Tuning a minibinder against Late control gene D protein

The surface this binder covers on Late control gene D protein (GPD), from Alphaproteobacteria, consists mostly of beta strands bearing a mix of hydrophobic, polar and charged side chains. One of them pairs, backbone to backbone, with the fifth strand of the 65-residue minibinder. Every structure and every judgment of binding here comes from computation, not measurement.

Target sequence: MSIAPAVVEIFWYRGTLLKDVTRFEDIDYSAATFDLQVRNYPDEATPLLTLGNAASNAQGVSCSTVTETIDGIEHTHSDVQIRLNETTGEAIRKSAPVGGDIELVFALDITGGGHEKTRRMRGKLILKAGEAL

Starting binder: SELVRLPGFNGEPPAEYELRELEVDPERRLIFLVVVDEEGNTYHVTLRFDRRGRVVSQTVNEQRR

Modelled complex:
Amino acid sequence: MSIAPAVVEIFWYRGTLLKDVTRFEDIDYSAATFDLQVRNYPDEATPLLTLGNAASNAQGVSCSTVTETIDGIEHTHSDVQIRLNETTGEAIRKSAPVGGDIELVFALDITGGGHEKTRRMRGKLILKAGEAL
Amino acid sequence: SELVRLPGFNGEPPAEYELRELEVDPERRLIFLVVVDEEGNTYHVTLRFDRRGRVVSQTVNEQRR
């Protein structure tokens, strides 16, 4: 495997709909299967959330393609959206102990459509305590 | 108030917003924005850049008025 996952921090503010879109260059994920797992900590036996393919206006993972032409050469990229509903974030907050930021971990695996299973993103999903930026 | 035009991601067209807050973290290649649309909805936008200066991700936290 020559591709390492992107390591990111995703911030999720209280009471908001989260949409995180990542552009993967020169790869077509339009027919791929997505597996997003969110855990309280690494190696937790049962993920807090497991989400797969969904419509772009629903909770889950969706993809659209973007075409860019550079020096007469057409490049196709995949914009992969992770969408998490307000209610999911608030439910996590209600079941967590005391205030402050909640640091969750996540991994996004992409497979199918001609692609072997690859972890393309991983990192932290941070539920912010409600302070504005 | 300052207007900013954000690029469209995931098939959405570019749109103009009222800029409320801006913070830059050059070490992490992040820009944080707080913007408001004409309907009063607040969006917390994080842009992540690669080493070439291109936007590689956009995180939006939407809060309806």
């Amino acid at each position: 495997m020559s591709i390492a996952p992107a390591v990111v921090e995703i911030f999720w503010y209280r009471g908001t709909l989260l949409k995180d879109v990542t552009r993967f260059e020169d790869i077509d994920y339009s027919a791929a299967t997505f597996d997003l797992q969110v855990r309280n900590y690494p190696d937790e036996a049962t993920p807090l959330l497991t989400l797969g393919n969904a419509a772009s206006n629903a909770q889950g993972v969706s993809c659209s393609t973007v075409t860019e032409t550079i020096d007469g050469i057409e490049h196709t990229h995949s914009d992969v959206q992770i969408r998490l509903n307000e209610t999911t974030g608030e439910a996590i907050r209600k079941s967590a102990p005391v205030g402050g930021d909640i640091e969750l971990v996540f991994a996004l695996d992409i497979t199918g459509g001609g692609h072997e299973k690859t972890r393309r993103m991983r990192g932290k999903l941070i539920l912010k305590a409600g302070e504005a930026l | 108030s300052e207007l900013v035009r954000l690029p469209g991601f995931n098939g959405e067209p570019p749109a103009e917003y009222e800029l409320r807050e801006l913070e830059v973290d050059p070490e992490r290649r992040l820009i944080f924005l707080v913007v408001v649309d004409e309907e009063g909805n607040t969006y917390h936008v994080t842009l992540r850049f690669d080493r070439r200066g291109r936007v590689v991700s956009q995180t939006v936290n939407e809060q309806r008025r």

All swaps are in the binder. Each mutant is made from, and compared with, the working design, meaning the best so far.

Q: Binder Glu12 grazes target Lys19, and binder Thr59 hydrogen-bonds to target Asp20. Where does Glu12Arg + Thr59Ile stand relative to the starting design?

A: Far behind in predicted binding. Ile59 rests against target Ile10 and Asp20 without the hydrogen bond, while Arg12 brings a positive charge near target Lys19. Either the lost bond or the repulsion could be responsible.

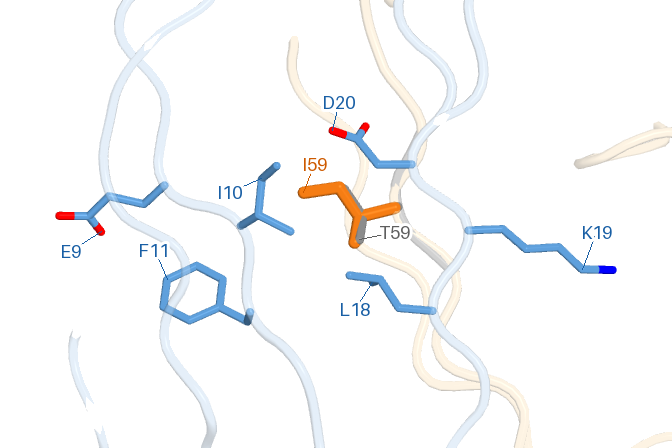
Thr59Ile near target Ile10 and Asp20, with the old side chain in gray, the new one in orange and target residues in blue. In every panel, a dashed line is a polar contact in that particular model; the text follows the consensus of the predictions, so the two can differ.

Q: Binder Phe9 touches target Val21, Glu21 has no steady partner, and Val56 pairs with target Arg23. Binder Asn61 hydrogen-bonds to target Thr16 and the backbone of Phe11 and Tyr13. Your call on Phe9Tyr + Glu21Arg + Val56Ile + Asn61His: keep, cut or indifferent?

A: Cut; predicted binding worsens sharply. No reliable bound arrangement emerges, so there are no new contacts to read. Disrupting the bonds of Asn61 is one plausible cause.

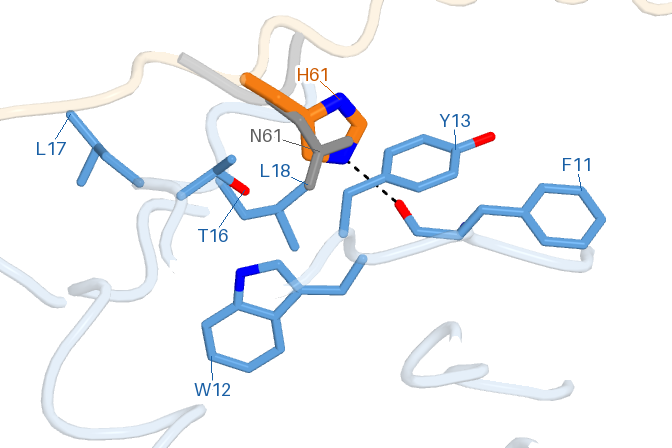
Asn61His beside target Phe11, Tyr13 and Thr16.

Q: Binder Glu21 lacks a stable contact, whereas Asn61 nestles against target Trp12, Tyr13 and Thr16. Verdict on Glu21Tyr + Asn61Phe?

A: Strongly detrimental, as modelled. Again the binder cannot be placed with confidence. A phenyl ring cannot replace an amide's hydrogen bonds, though both this mutant and the last also alter position 21.

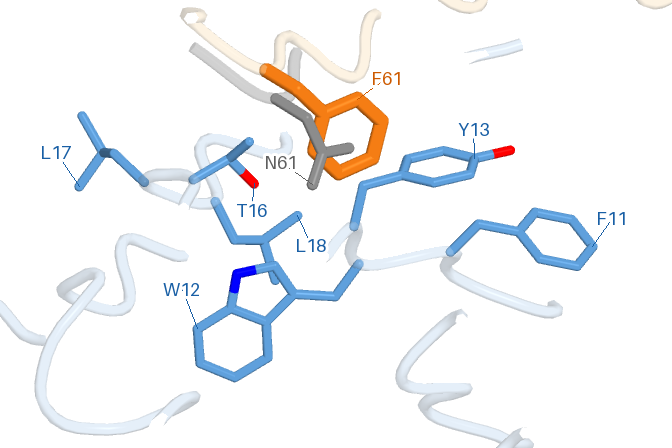
Asn61Phe beside target Trp12, Tyr13 and Thr16.

Q: Binder Arg48 touches target Val8, and binder Glu62 both pairs with and leans on target Leu17. True or false: Arg48Phe + Glu62Thr weakens predicted binding.

A: True, it is computed to be weaker. Phe48 contacts target Val7 and Val8, while Thr62 keeps only the backbone bond. Binder residues 9 and 10 also lose touch with target Val21, so the losses may outweigh the ring's added contact.

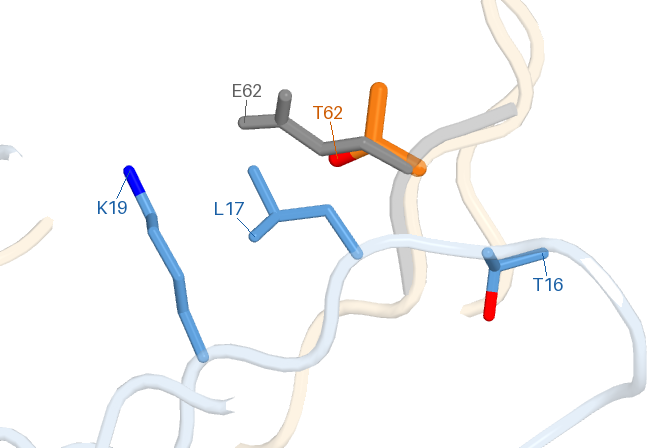
Glu62Thr near target Leu17 and Lys19.

Q: Binder Asn10, in a loop, hydrogen-bonds to target Ser64 and Gln81, and binder Phe32 lies against target Phe11. Where does Asn10Phe + Phe32Arg stand relative to the working design?

A: Ahead in predicted binding, and both swaps carry forward. Phe10 gives up those hydrogen bonds and lies against target Val21, Arg23 and Asp79, while Arg32 still meets target Phe11. The ring may cover this patch better than a small amide, but neither swap is tested alone.

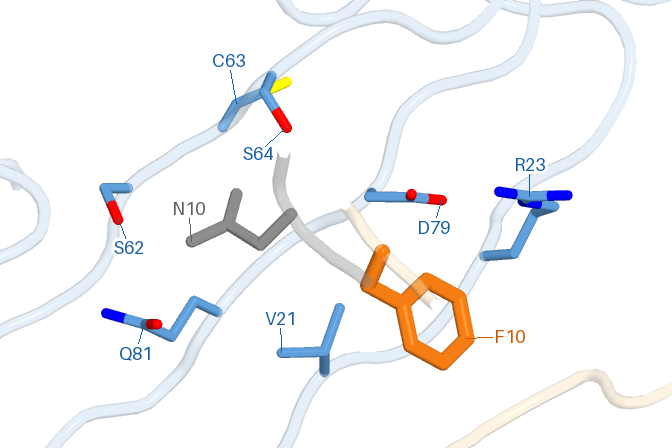
Asn10Phe among target Val21, Arg23, Ser64, Asp79 and Gln81.

Q: Binder Arg32 touches target Phe11, and Arg52 forms a salt bridge to target Glu25. Binder Val56 and Glu62 pair with target Arg23 and Leu17. Keep, cut or indifferent on Arg32Glu + Arg52Tyr + Val56Leu + Glu62Ile?

A: Indifferent; modelled binding is flat, so the working design stays. Glu32 and Tyr52 find no steady partners, both backbone bonds survive, and Ile62 adds packing against target Leu17. Gains and losses may cancel, or each may matter little.

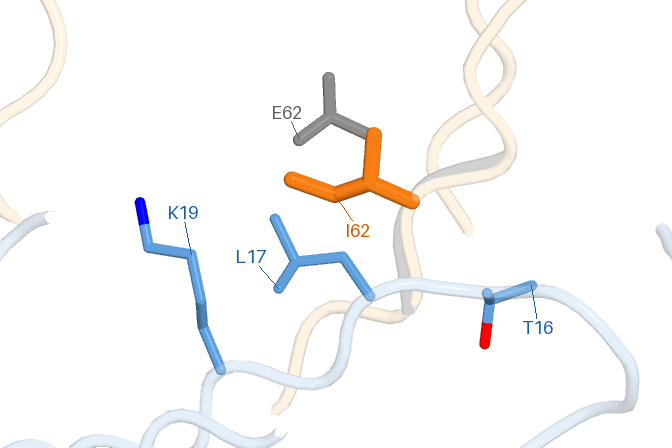
Glu62Ile near target Thr16, Leu17 and Lys19.

Q: Binder Arg52 bridges to target Glu25, and binder Gln58 pairs with target Val21. Verdict on Arg52Asp + Gln58Glu?

A: Neutral in the prediction, and not adopted. Asp52 loses the salt bridge, which seems dispensable. Glu58 keeps the pairing, as expected of a bond made by the main chain.

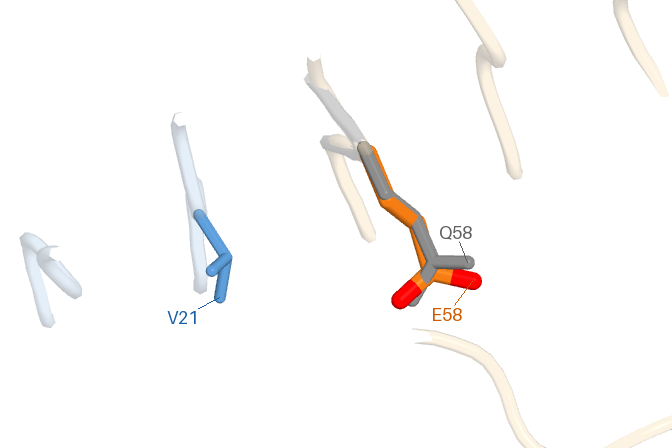
Gln58Glu beside target Val21.

Q: Binder Phe10 and Gln58 both contact target Val21, while binder Asn61 and Gln63 both meet target Thr16. True or false: Phe10Tyr + Gln58Val + Asn61Trp + Gln63Asn lowers predicted affinity.

A: True, and the computed drop is large. Tyr10 gains hydrogen bonds to target Ser62 and Cys63, and Val58 stays paired. Trp61 still bonds to target Phe11 but no longer to Tyr13 or Thr16, and Asn63 only brushes target Thr16. The damage around position 61 probably exceeds any gain in the loop.

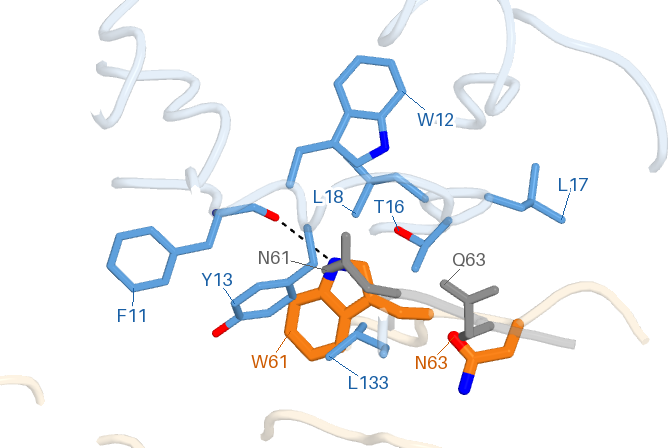
Asn61Trp + Gln63Asn near target Phe11, Tyr13 and Thr16.

Q: Binder Arg32 and His44 rest on target Phe11 and Tyr13, respectively. Where does Arg32Tyr + His44Ile stand against the working design?

A: Level in predicted binding, so neither swap is kept. Tyr32 leaves target Phe11 and just skims Tyr13, while Ile44 reaches target Tyr13, Ala132 and Leu133. The new hydrophobic contact may simply replace the lost one.

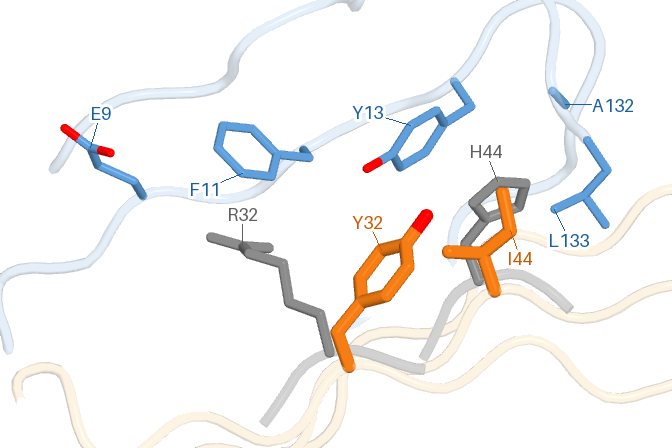
Arg32Tyr + His44Ile near target Phe11, Tyr13, Ala132 and Leu133.

Q: On the pairing strand, binder Ser57 touches target Thr22, and Gln58 bonds to the backbone of target Val21. Your call on Ser57Ala + Gln58Met: keep, cut or indifferent?

A: Keep; predicted binding improves, and this becomes the working design. Ala57 makes only light contact and Met58 holds the same backbone bond, so local contacts do not explain the gain. Better seating of the loop may contribute, since binder Phe9 now meets target Val21 and Arg23, and binder Phe10 reaches target Ser56.

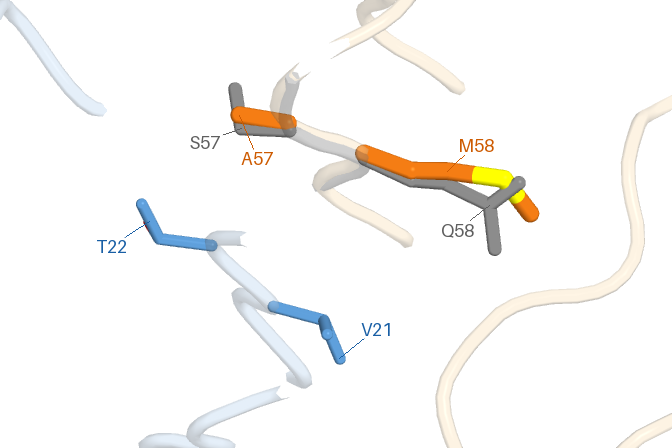
Ser57Ala + Gln58Met beside target Val21 and Thr22.

Q: Binder Leu3 has no steady partner, Phe9 touches target Val21 and Arg23, Asp50 sits near target Glu25, and Gln63 now meets target Leu133. Verdict on Leu3Ile + Phe9Tyr + Asp50Ser + Gln63Leu?

A: Beneficial, as computed, and all four carry forward. Ser50 removes a negative charge near target Glu25, and Leu63 offers target Leu133 a hydrophobic partner. Tyr9 contacts target Val21 and Asp79, while Ile3 stays out of contact. Less repulsion and better-matched packing are plausible reasons, though the credit cannot be divided.

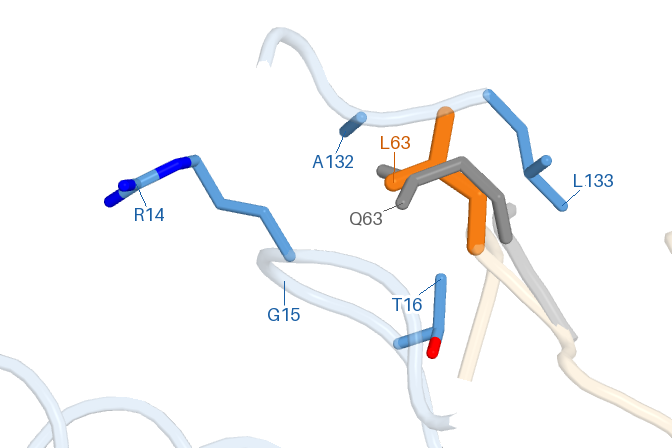
Gln63Leu near target Thr16, Ala132 and Leu133.

Q: Binder Phe10 now spans target Val21, Ser56, Ser62, Cys63, Ser64, Asp79 and Gln81. Binder Arg54 bridges to target Glu25 and Glu68, Val56 pairs with target Arg23, and Glu62 meets target Leu17 and Lys19. True or false: Phe10His + Arg54Gln + Val56Ile + Glu62Gln weakens predicted binding.

A: True, it is modelled as weaker. His10 covers the same patch and adds hydrogen bonds, and Ile56 stays paired. The two glutamines, however, give up the salt bridges to target Glu25, Glu68 and Lys19, which may account for the decline.

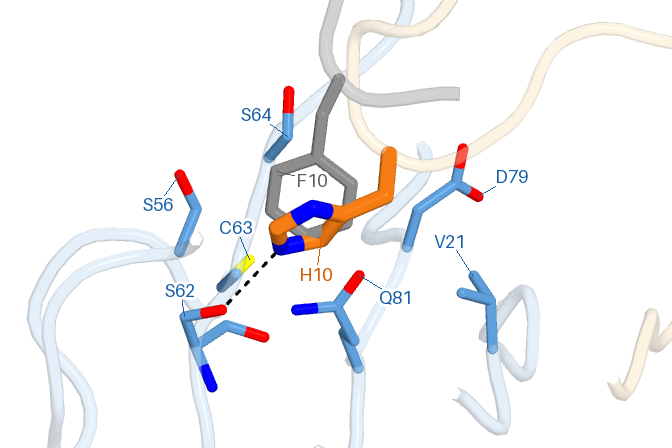
Phe10His among target Val21, Ser62, Asp79 and Gln81.

Q: Binder Phe10 covers that broad patch, and binder Thr59 hydrogen-bonds to target Asp20. Where does Phe10Ser + Thr59Asp stand relative to the working design?

A: Far behind, by prediction. The small Ser10 scarcely reaches target Ser64 and Gln81, and Asp59 sets a negative charge against target Asp20. Lost coverage and repulsion are both likely costs.

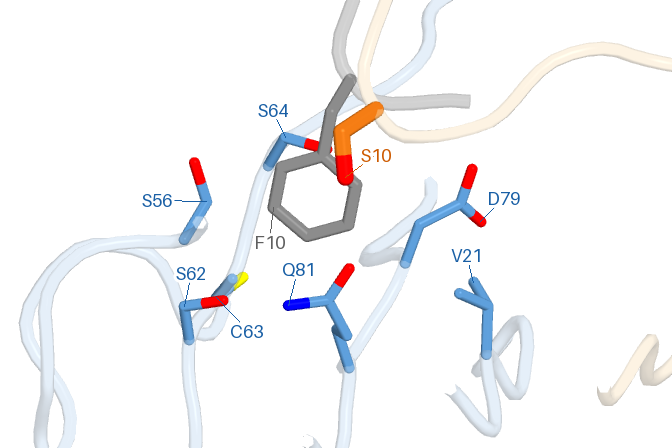
Phe10Ser among target Val21, Ser64 and Gln81.

Q: Binder Tyr9 touches target Val21 and Asp79. Binder Thr59, Asn61 and Glu62 make polar contacts that include target Asp20, Thr16 and Lys19, respectively. Keep, cut or indifferent on Tyr9Lys + Thr59His + Asn61Phe + Glu62Arg?

A: Cut; expected binding falls steeply. The model finds no trustworthy complex, so any reason is a guess. The swaps may strip the pairing strand of its hydrogen bonds to neighboring target groups while putting a positive charge beside target Lys19.

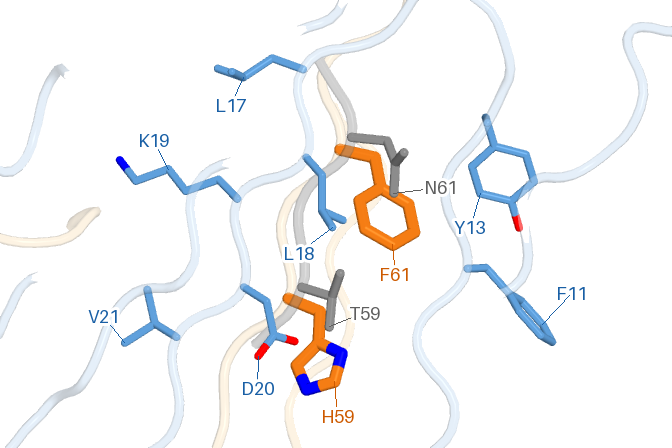
Thr59His + Asn61Phe near target Phe11, Tyr13 and Asp20.

Q: Binder Arg28 now only grazes target Glu9, and binder Arg32 lies on target Phe11. Verdict on Arg28Val + Arg32Lys?

A: Detrimental in the prediction. Val28 has no lasting contact, and Lys32 still touches target Phe11. These modest changes explain little, but packing against target Val8, Thr22 and Leu133 is lost elsewhere, suggesting that the binder shifts.

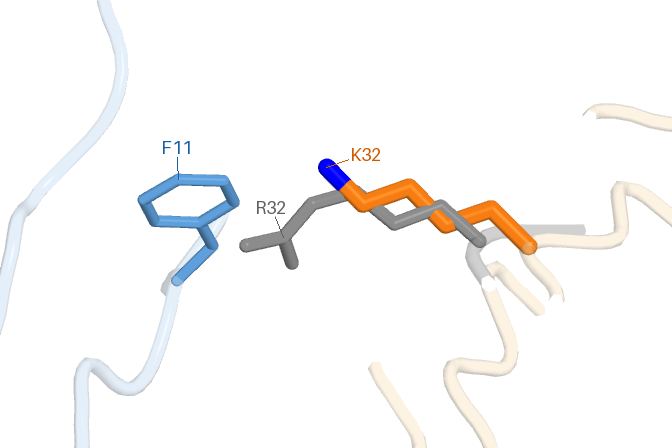
Arg32Lys beside target Phe11.

Q: Binder His44 touches target Tyr13 and Leu133, and binder Asn61 hydrogen-bonds to target Phe11, Tyr13 and Thr16. True or false: His44Val + Asn61Leu lowers predicted affinity.

A: True, it is computed to be much weaker. Val44 retains only target Leu133. Leu61 fits against target Trp12, Tyr13, Thr16 and Leu18 but makes no hydrogen bonds. Leucine is close to asparagine in shape, which suggests that this site needs the polar amide, although the swap at 44 may contribute.

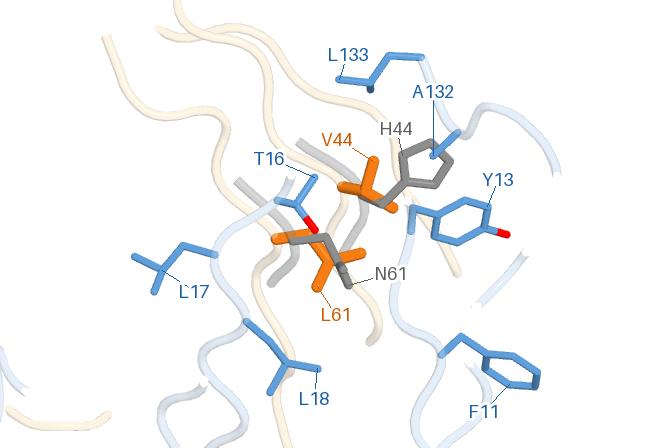
His44Val + Asn61Leu near target Tyr13, Thr16 and Leu133.

The best design overall carries Leu3Ile + Phe9Tyr + Asn10Phe + Phe32Arg + Asp50Ser + Ser57Ala + Gln58Met + Gln63Leu. It is predicted to bind far better than the start, with a confidently modelled interface.

Final binder: SEIVRLPGYFGEPPAEYELRELEVDPERRLIRLVVVDEEGNTYHVTLRFSRRGRVVAMTVNELRR

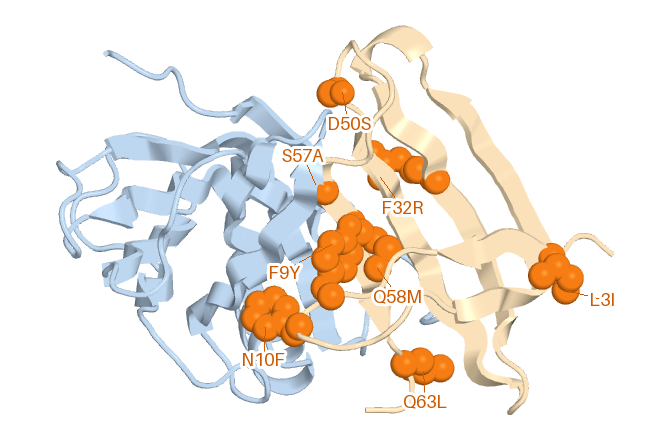
The final complex, with the target in pale blue, the binder in pale orange and side chains that differ from the start as orange spheres.

So what does this target want? The predictions favor a binder strand whose residues 56, 58, 60 and 62 pair with the backbone of target Arg23, Val21, Lys19 and Leu17. Along it, they favor small polar side chains at two places: Asn61, bonding to target Phe11, Tyr13 and Thr16, and Thr59, bonding to target Asp20. Every mutant that replaces either fares far worse, though always alongside other swaps. Positions 56 and 58 are more tolerant, and Ala57 with Met58 is favored as a pair.

Around that strand, the favored designs spread Phe10 over the patch containing target Val21, Asp79 and Gln81, and set hydrophobic Leu63 against target Leu133. They also match charges, with binder Arg54 facing target Glu25 and Glu68, binder Glu62 facing target Lys19, and a neutral residue at 50.

The predictions argue against rings or hydrophobic side chains at binder position 61, a tiny residue at 10, and like charges beside target Lys19 or Asp20. Extra contacts do not guarantee better predicted binding, especially when the hydrogen bonds of Thr59 or Asn61 are lost along the way.